Mutations in a nanobody directed at a YciI family protein

The target was a YciI family protein from Mucilaginibacter.

Target sequence: MQYIVTGYDFTDEGAVQRRLNVRPHHLDFARATKAAGNLISAAAILNEEGNAVGSVMFLQFETEEELNAWKSAEPYVTQGVWETVDVKPARVADL

Starting nanobody, numbered sequentially rather than by an antibody scheme: QVQLVESGGGSVQAGGSLRLSCVASGDTSSIYAMGWFRQAPGKEREGVAALFVFPGTTYYADSVKGRFTVSLDNAKNTVYLQMNSLKPEDTALYYCAAQVKLSFKLLKPSAYDYWGQGTQVTVSA

Predicted structure:
Amino acid sequence: MQYIVTGYDFTDEGAVQRRLNVRPHHLDFARATKAAGNLISAAAILNEEGNAVGSVMFLQFETEEELNAWKSAEPYVTQGVWETVDVKPARVADL
Amino acid sequence: QVQLVESGGGSVQAGGSLRLSCVASGDTSSIYAMGWFRQAPGKEREGVAALFVFPGTTYYADSVKGRFTVSLDNAKNTVYLQMNSLKPEDTALYYCAAQVKLSFKLLKPSAYDYWGQGTQVTVSA
Repeated sequence: MQYIVTGYDFTDEGAVQRRLNVRPHHLDFARATKAAGNLISAAAILNEEGNAVGSVMFLQFETEEELNAWKSAEPYVTQGVWETVDVKPARVADL
Repeated sequence: QVQLVESGGGSVQAGGSLRLSCVASGDTSSIYAMGWFRQAPGKEREGVAALFVFPGTTYYADSVKGRFTVSLDNAKNTVYLQMNSLKPEDTALYYCAAQVKLSFKLLKPSAYDYWGQGTQVTVSA
């Protein structure tokens, strides 16, 4: 099953610095997730100033249990970068 | 290369407790997850509890939730399984395992790359 996962950053005073501090861990985790075959594509969501305010990830897992395991280990979730996480089942176009 | 050595197995009466330990050595910086598995005679090896080393998130089989706790002491490269309210059906050979290739199948034996020799747990009625 494929999923569109959208993370929306916190907007508190420390949120930007927290994203910057956690980003190396997030990228390492994302690279490992891609090597495992579970990550299709990812992007930062930018505001009008070009600053990151969220993320979108195209993921795939055999079961929802695996998706929940990913979600609970994702550094942007566990280290408080994303305030909310939206998960939608998806069919990624074969282009 | 990763080596895993379990300890802490033994015999207890139903309702009792045991704490298993697993010491990891070798290239421990490459480990994504550690888990506990068990195999009773005539049954397949099954996942019991696991955790991601970072950030420490834990996972449990339904049959042990609320009774068993997995934890990690990074300074000692040691994962523990605290087993409370033990039942005769928990009787099995318990294995420690380590994952160096990331997988989100945390309770599946196929997701783990290195294994210990096992420690026996026997729970009598």

All structures and outcomes described here were computed predictions, and none was measured in a laboratory.

1. The first mutant carried K105I in CDR3 of the nanobody. K105 had formed salt bridges with E62 and E66 of the target and had also rested against E66. Once K105I was in the sequence, predicted affinity was lower, and the starting design remained the incumbent. Isoleucine still touched E66, but both salt bridges were gone. A hydrocarbon side chain cannot pair with a carboxylate, so the value of the lysine probably lay in its positive charge.

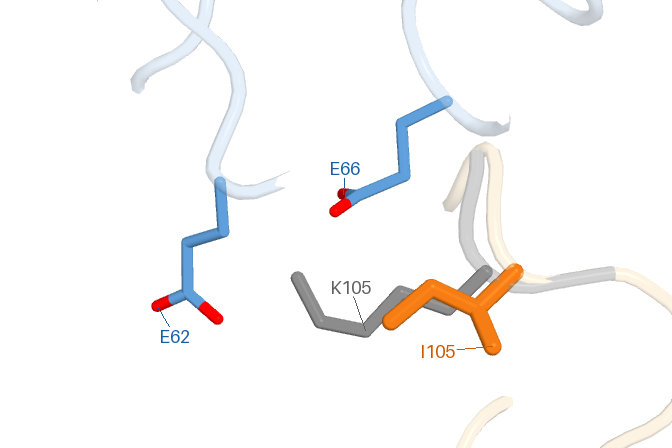
The K105I site beside target residues E62 and E66, with the old side chain in gray, the new one in orange and the target's residues in blue. Here and below, any dashes link polar atoms that lie close in one sampled model; the text counts only contacts that most of the models share.

2. L102F, also in CDR3, replaced a leucine that lay against F29 and A32 on a target helix. With L102F in place, the target was predicted to be engaged about as well as by the incumbent, which was retained. Phenylalanine met the same two residues, while the salt bridge from the nanobody's K105 to target E66 was lost. This nonpolar patch appeared to accept a larger hydrophobic group, although the ring found no additional partner.

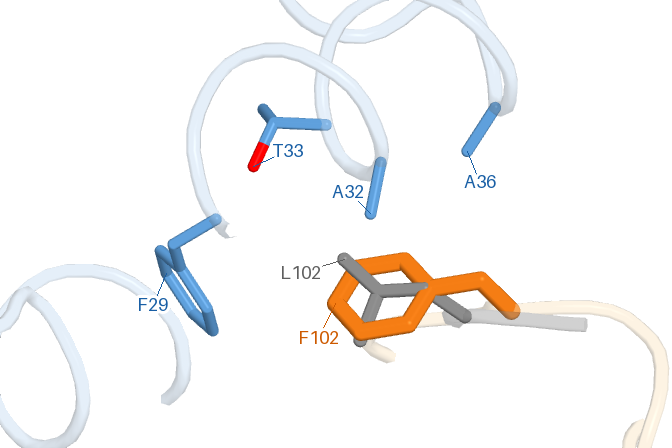
The L102F site with target residues F29, A32, T33 and A36.

3. F52Y added a hydroxyl to a CDR2 phenylalanine that touched target A73. Engineered into the incumbent, the mutation loosened modelled binding and was discarded. Tyrosine reached A69 as well as A73 but made no hydrogen bond to the target. Alanine side chains offer a hydroxyl nothing in exchange for the water it sheds, and that cost may have outweighed the wider contact.

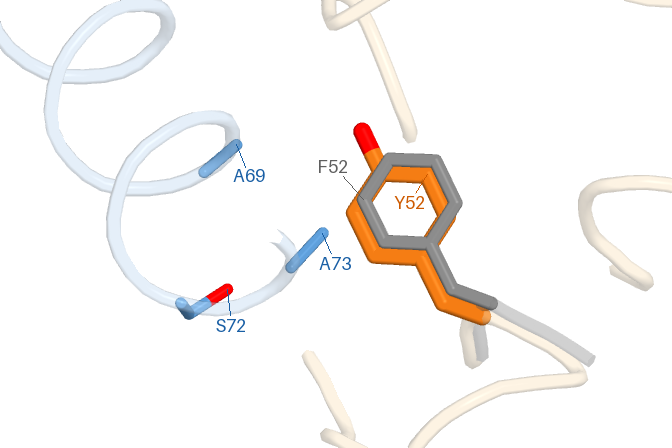
The F52Y site with target residues A69, S72 and A73.

4. L102R put arginine in place of the CDR3 leucine that contacted target F29 and A32. Once it was in the sequence, the expected affinity fell, and the incumbent stood. Arginine kept both contacts, as its long aliphatic stem would allow, but formed no salt bridge. The likely penalty was an unpaired charge held close to a hydrophobic surface.

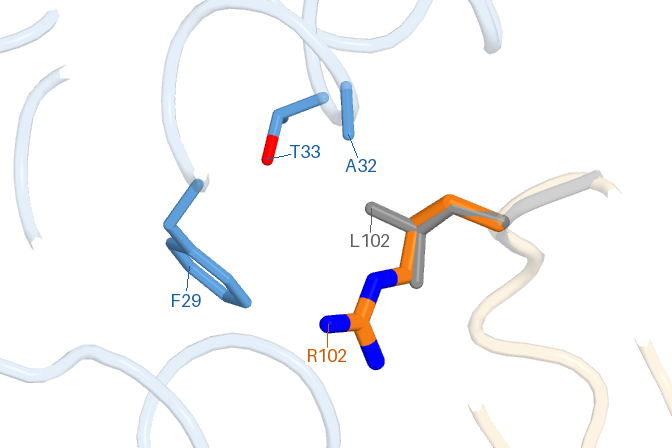
The L102R site with target residues F29, A32 and T33.

5. L102E introduced glutamate at the same nanobody position, where leucine covered target F29 and A32. With this mutation, predicted engagement was far poorer than the incumbent's, and the mutant was set aside. It could not be placed reliably on the target, so no new contacts could be assigned. Glutamate is strongly hydrated and has less hydrocarbon than arginine to lay against the patch, which may explain why it fared worse still.

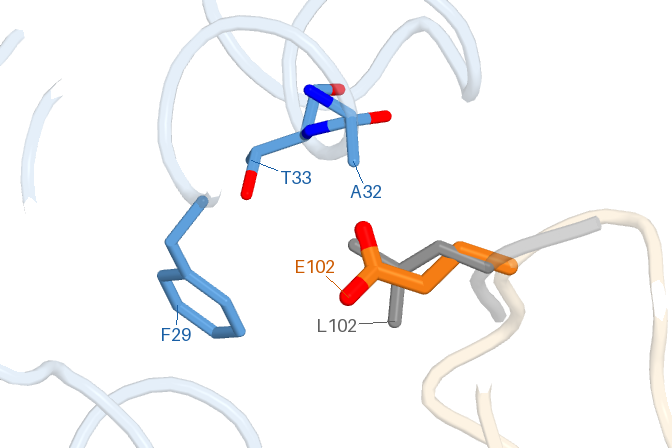
The L102E site with target residues F29, A32 and T33.

6. F104Y altered the nanobody residue with the widest reach. From CDR3, F104 occupied a pocket formed by target F29 and T33 on one helix, E66, A69 and W70 on another, F61 on a strand and N38 in a loop. Introduced into the incumbent, the mutation greatly loosened computed binding and was not kept. Tyrosine donated or accepted a hydrogen bond at T33 and preserved every contact except that with N38. The pocket probably had little room for an extra oxygen, or exacted a price for burying it that the new bond did not repay.

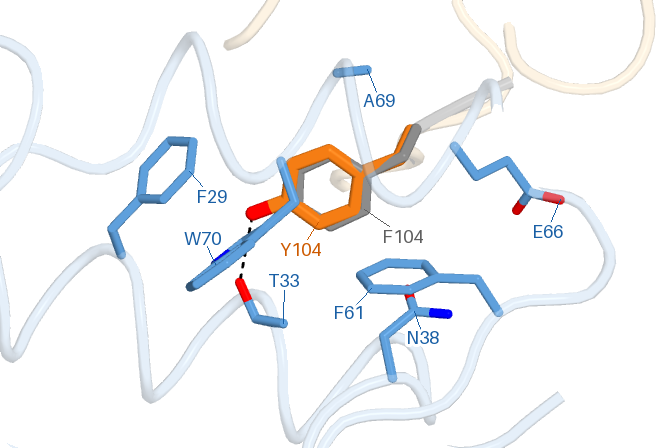
The F104Y site with target residues F29, T33, N38, F61, E66, A69 and W70.

7. F54Q changed a CDR2 phenylalanine that only grazed target H25, P75 and Q79. Once F54Q was in the sequence, predicted affinity was higher, and this mutant became the incumbent. Glutamine made only a glancing contact with A73, so the contacts did not explain the gain. One possibility was that a polar side chain suited this marginal position better than an aromatic ring with little to rest against.

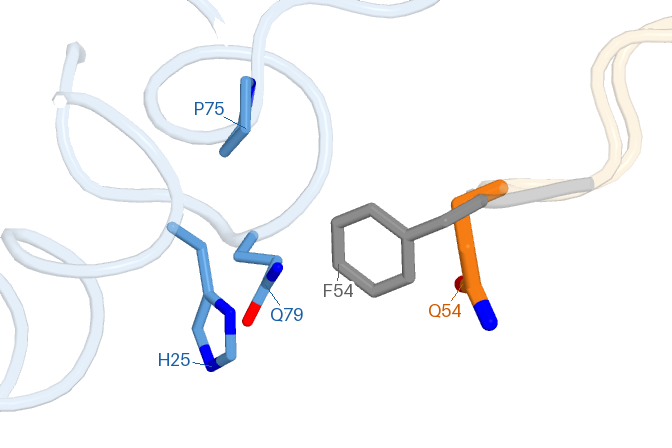
The F54Q site with target residues H25, P75 and Q79.

8. T57V was made on the new F54Q background. T57, in CDR2, lay against target S72 and was hydrogen-bonded to its backbone. With valine in place, modelled engagement was about equal to that of the incumbent, which was left unchanged. Valine, nearly the same shape as threonine, maintained the contact with S72 without the hydrogen bond. That bond therefore seemed to contribute little net benefit, as is common where water can serve as an alternative partner.

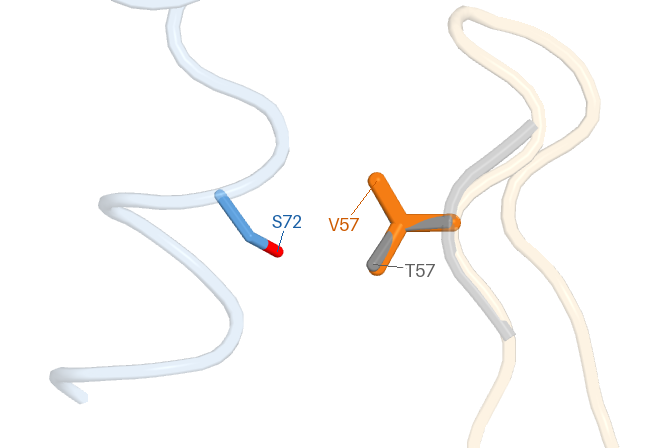
The T57V site with target residue S72.

9. P55I replaced a CDR2 proline that sat against target A73 and T78. Built into the incumbent, it weakened predicted binding and was dropped. Isoleucine touched the same two residues, but the hydrogen bond from the nanobody's T57 to the backbone of target S72 disappeared. Since T57V had given up that bond at no evident cost, its loss was more plausibly a symptom of a shifted loop than the cause. Proline restricts the backbone and may have held CDR2 in a suitable shape.

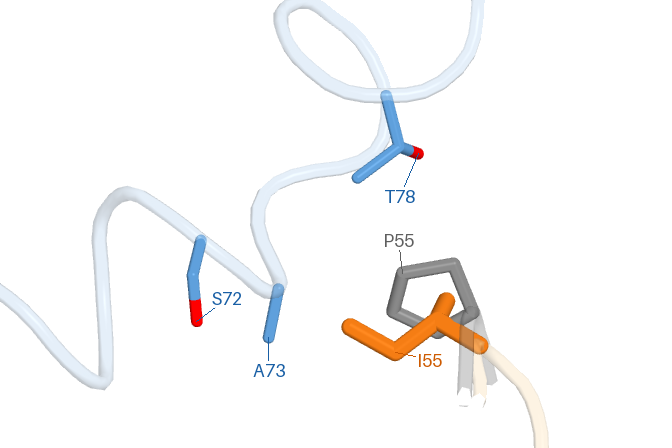
The P55I site with target residues S72, A73 and T78.

10. F104I exchanged the CDR3 ring for a branched aliphatic group in the pocket lined by target F29, F61, W70 and their neighbours. Once this mutation was present, the expected affinity was far lower, and the incumbent was kept. No dependable bound arrangement emerged. Isoleucine is hydrophobic, but it is shorter than phenylalanine and lacks a flat face to present to aromatic walls. Together with F104Y, the result suggested that the pocket selected for shape as well as nonpolar character.

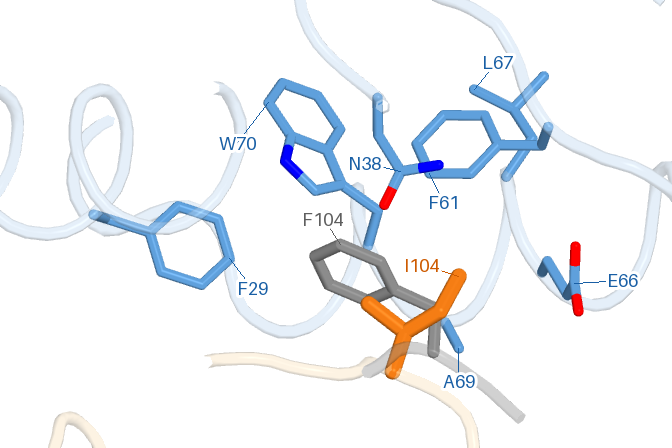
The F104I site with target residues F29, N38, F61, E66, L67, A69 and W70.

11. T57D substituted aspartate for the CDR2 threonine that touched target S72 and bonded to its backbone. With T57D in place, the target was predicted to be engaged less well than by the incumbent, and the mutation was not carried forward. Aspartate stayed in contact with S72 and formed a hydrogen bond to it, although the backbone bond was lost. As neutral valine had been tolerated, the probable liability was the charge, which is costly to desolvate and would have approached a helix already bearing glutamates.

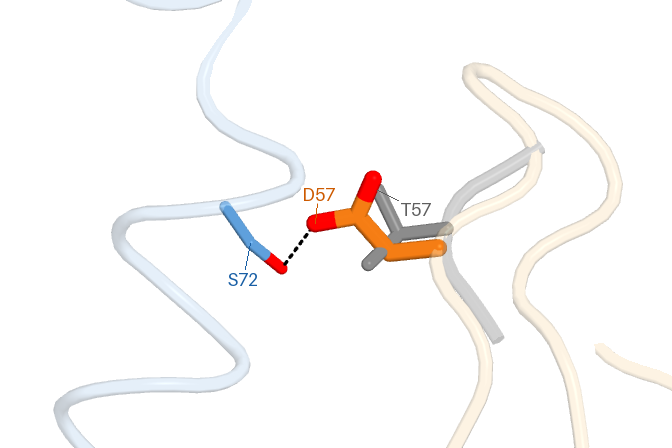
The T57D site with target residue S72.

12. L102Y placed tyrosine where the CDR3 leucine met target F29 and A32. Engineered into the incumbent, it sharply loosened modelled binding and was rejected. The position of the nanobody on the target became too uncertain for contacts to be read. Phenylalanine had been accepted here, albeit before F54Q was adopted, which pointed to the hydroxyl more than to the ring. All the substitutions at this position were consistent with a patch that disfavoured polar and charged groups.

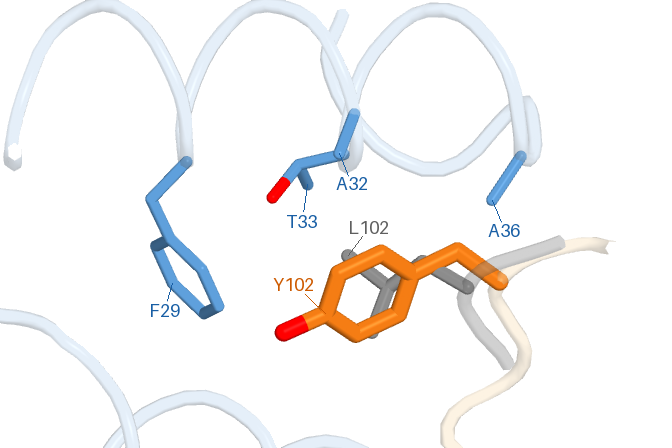
The L102Y site with target residues F29, A32, T33 and A36.

13. Y59H changed a CDR2 tyrosine that rested on target A69 and was hydrogen-bonded to S72. Once Y59H was in the sequence, computed affinity rose, and the double mutant F54Q/Y59H became the incumbent. Histidine preserved both interactions. In addition, the nanobody's T57 gained a further hydrogen bond to target S72, and its L106, in CDR3, came into contact with target A69. The smaller ring may have let both loops settle closer to the helix while still supplying a polar partner for the serine.

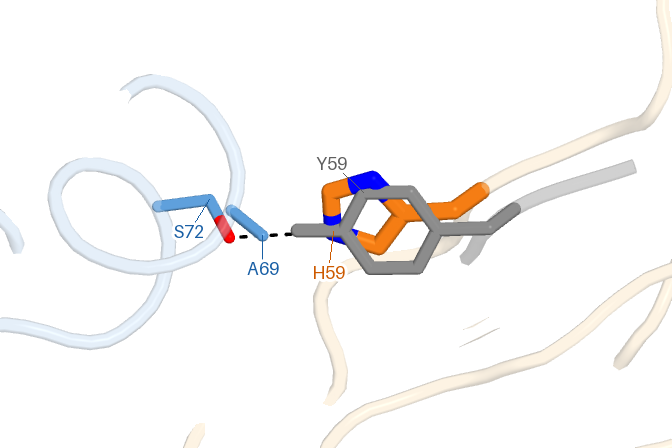
The Y59H site with target residues A69 and S72.

14. F52L replaced the CDR2 phenylalanine, which in the current incumbent spanned target A69 and A73. With F52L in place, predicted engagement was much weaker, so F54Q/Y59H remained the incumbent. Leucine touched only A69. Elsewhere in the nanobody, T57 lost its bond to the backbone of target S72, H59 lost its bond to S72, and F104 no longer reached target T33. The ring probably helped to seat the whole interface against the flat alanine surface, a role for which leucine was too small and tyrosine, tried earlier, perhaps too polar.

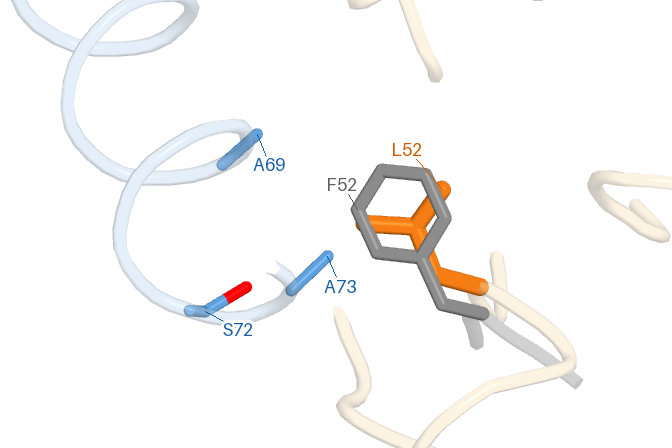
The F52L site with target residues A69, S72 and A73.

15. P55R put arginine in place of the CDR2 proline adjoining target A73 and T78. Introduced into the incumbent, the mutation greatly weakened expected binding and was discarded. Arginine touched T78 and Q79, but left A73 and found no salt bridge. Like isoleucine, it removed the backbone constraint of proline. Its larger penalty may have come from also trading a compact nonpolar contact for a long, flexible, charged chain.

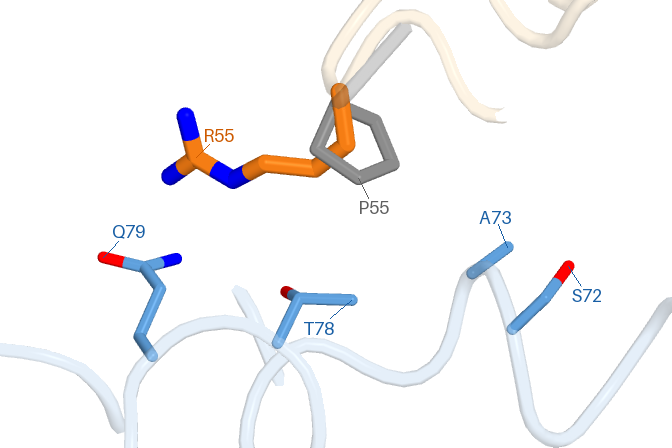
The P55R site with target residues S72, A73, T78 and Q79.

16. Y32K changed a CDR1 tyrosine of the nanobody that lay against A32 of the target. Once Y32K was in the sequence, predicted affinity was lower, and the incumbent was retained. Lysine made no persistent contact with the target. A broad ring can cover an alanine methyl group, whereas a flexible, charged side chain would be expected to turn toward solvent.

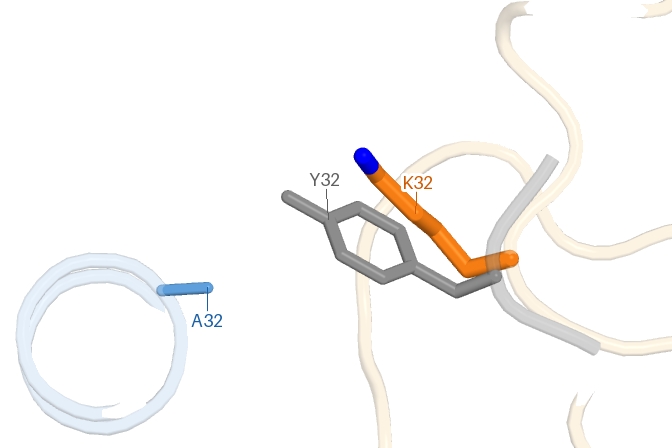
The Y32K site with target residue A32.

The best design overall was F54Q/Y59H, with both mutations in CDR2. Its interface was modelled with confidence, and its predicted binding was far better than that of the starting nanobody.

Final sequence: QVQLVESGGGSVQAGGSLRLSCVASGDTSSIYAMGWFRQAPGKEREGVAALFVQPGTTHYADSVKGRFTVSLDNAKNTVYLQMNSLKPEDTALYYCAAQVKLSFKLLKPSAYDYWGQGTQVTVSA

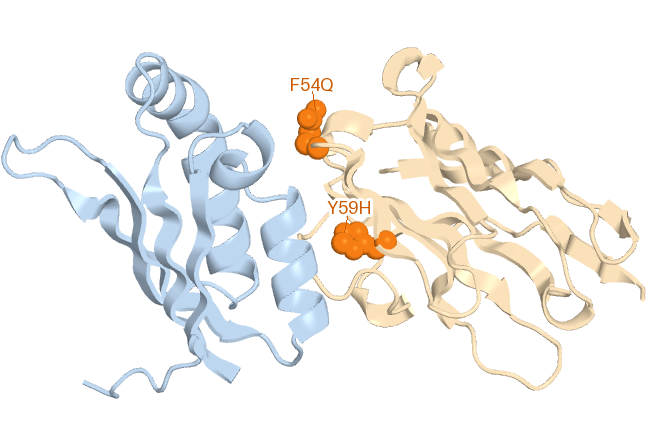
The whole final complex, with the target in pale blue, the nanobody in pale orange and the side chains introduced by F54Q/Y59H as orange spheres.

Against this target, the predictions favored an interface built around the nanobody's F104, an unsubstituted aromatic ring in the pocket bounded by target F29, F61 and W70. They also favored phenylalanine at nanobody position 52 over target A69 and A73, proline at 55 against target A73 and T78, and leucine or phenylalanine at 102 on target F29 and A32. Tyrosine at nanobody position 32 was preferred to lysine for covering target A32, and lysine at 105 supplied a positive charge for target E62 and E66. Near target S72, the preference was for histidine at nanobody position 59 and a small neutral residue, threonine or valine, at 57. At the marginal position 54, glutamine was preferred to phenylalanine.

The predictions disfavored tyrosine at nanobody positions 52, 102 and 104, smaller aliphatic replacements for the rings at 52 and 104, loss of the proline at 55 or the charge at 105, and the charged residues tried at 32, 55, 57 and 102. An added contact or hydrogen bond was not enough when it came with a polar group that appeared ill suited to its surroundings.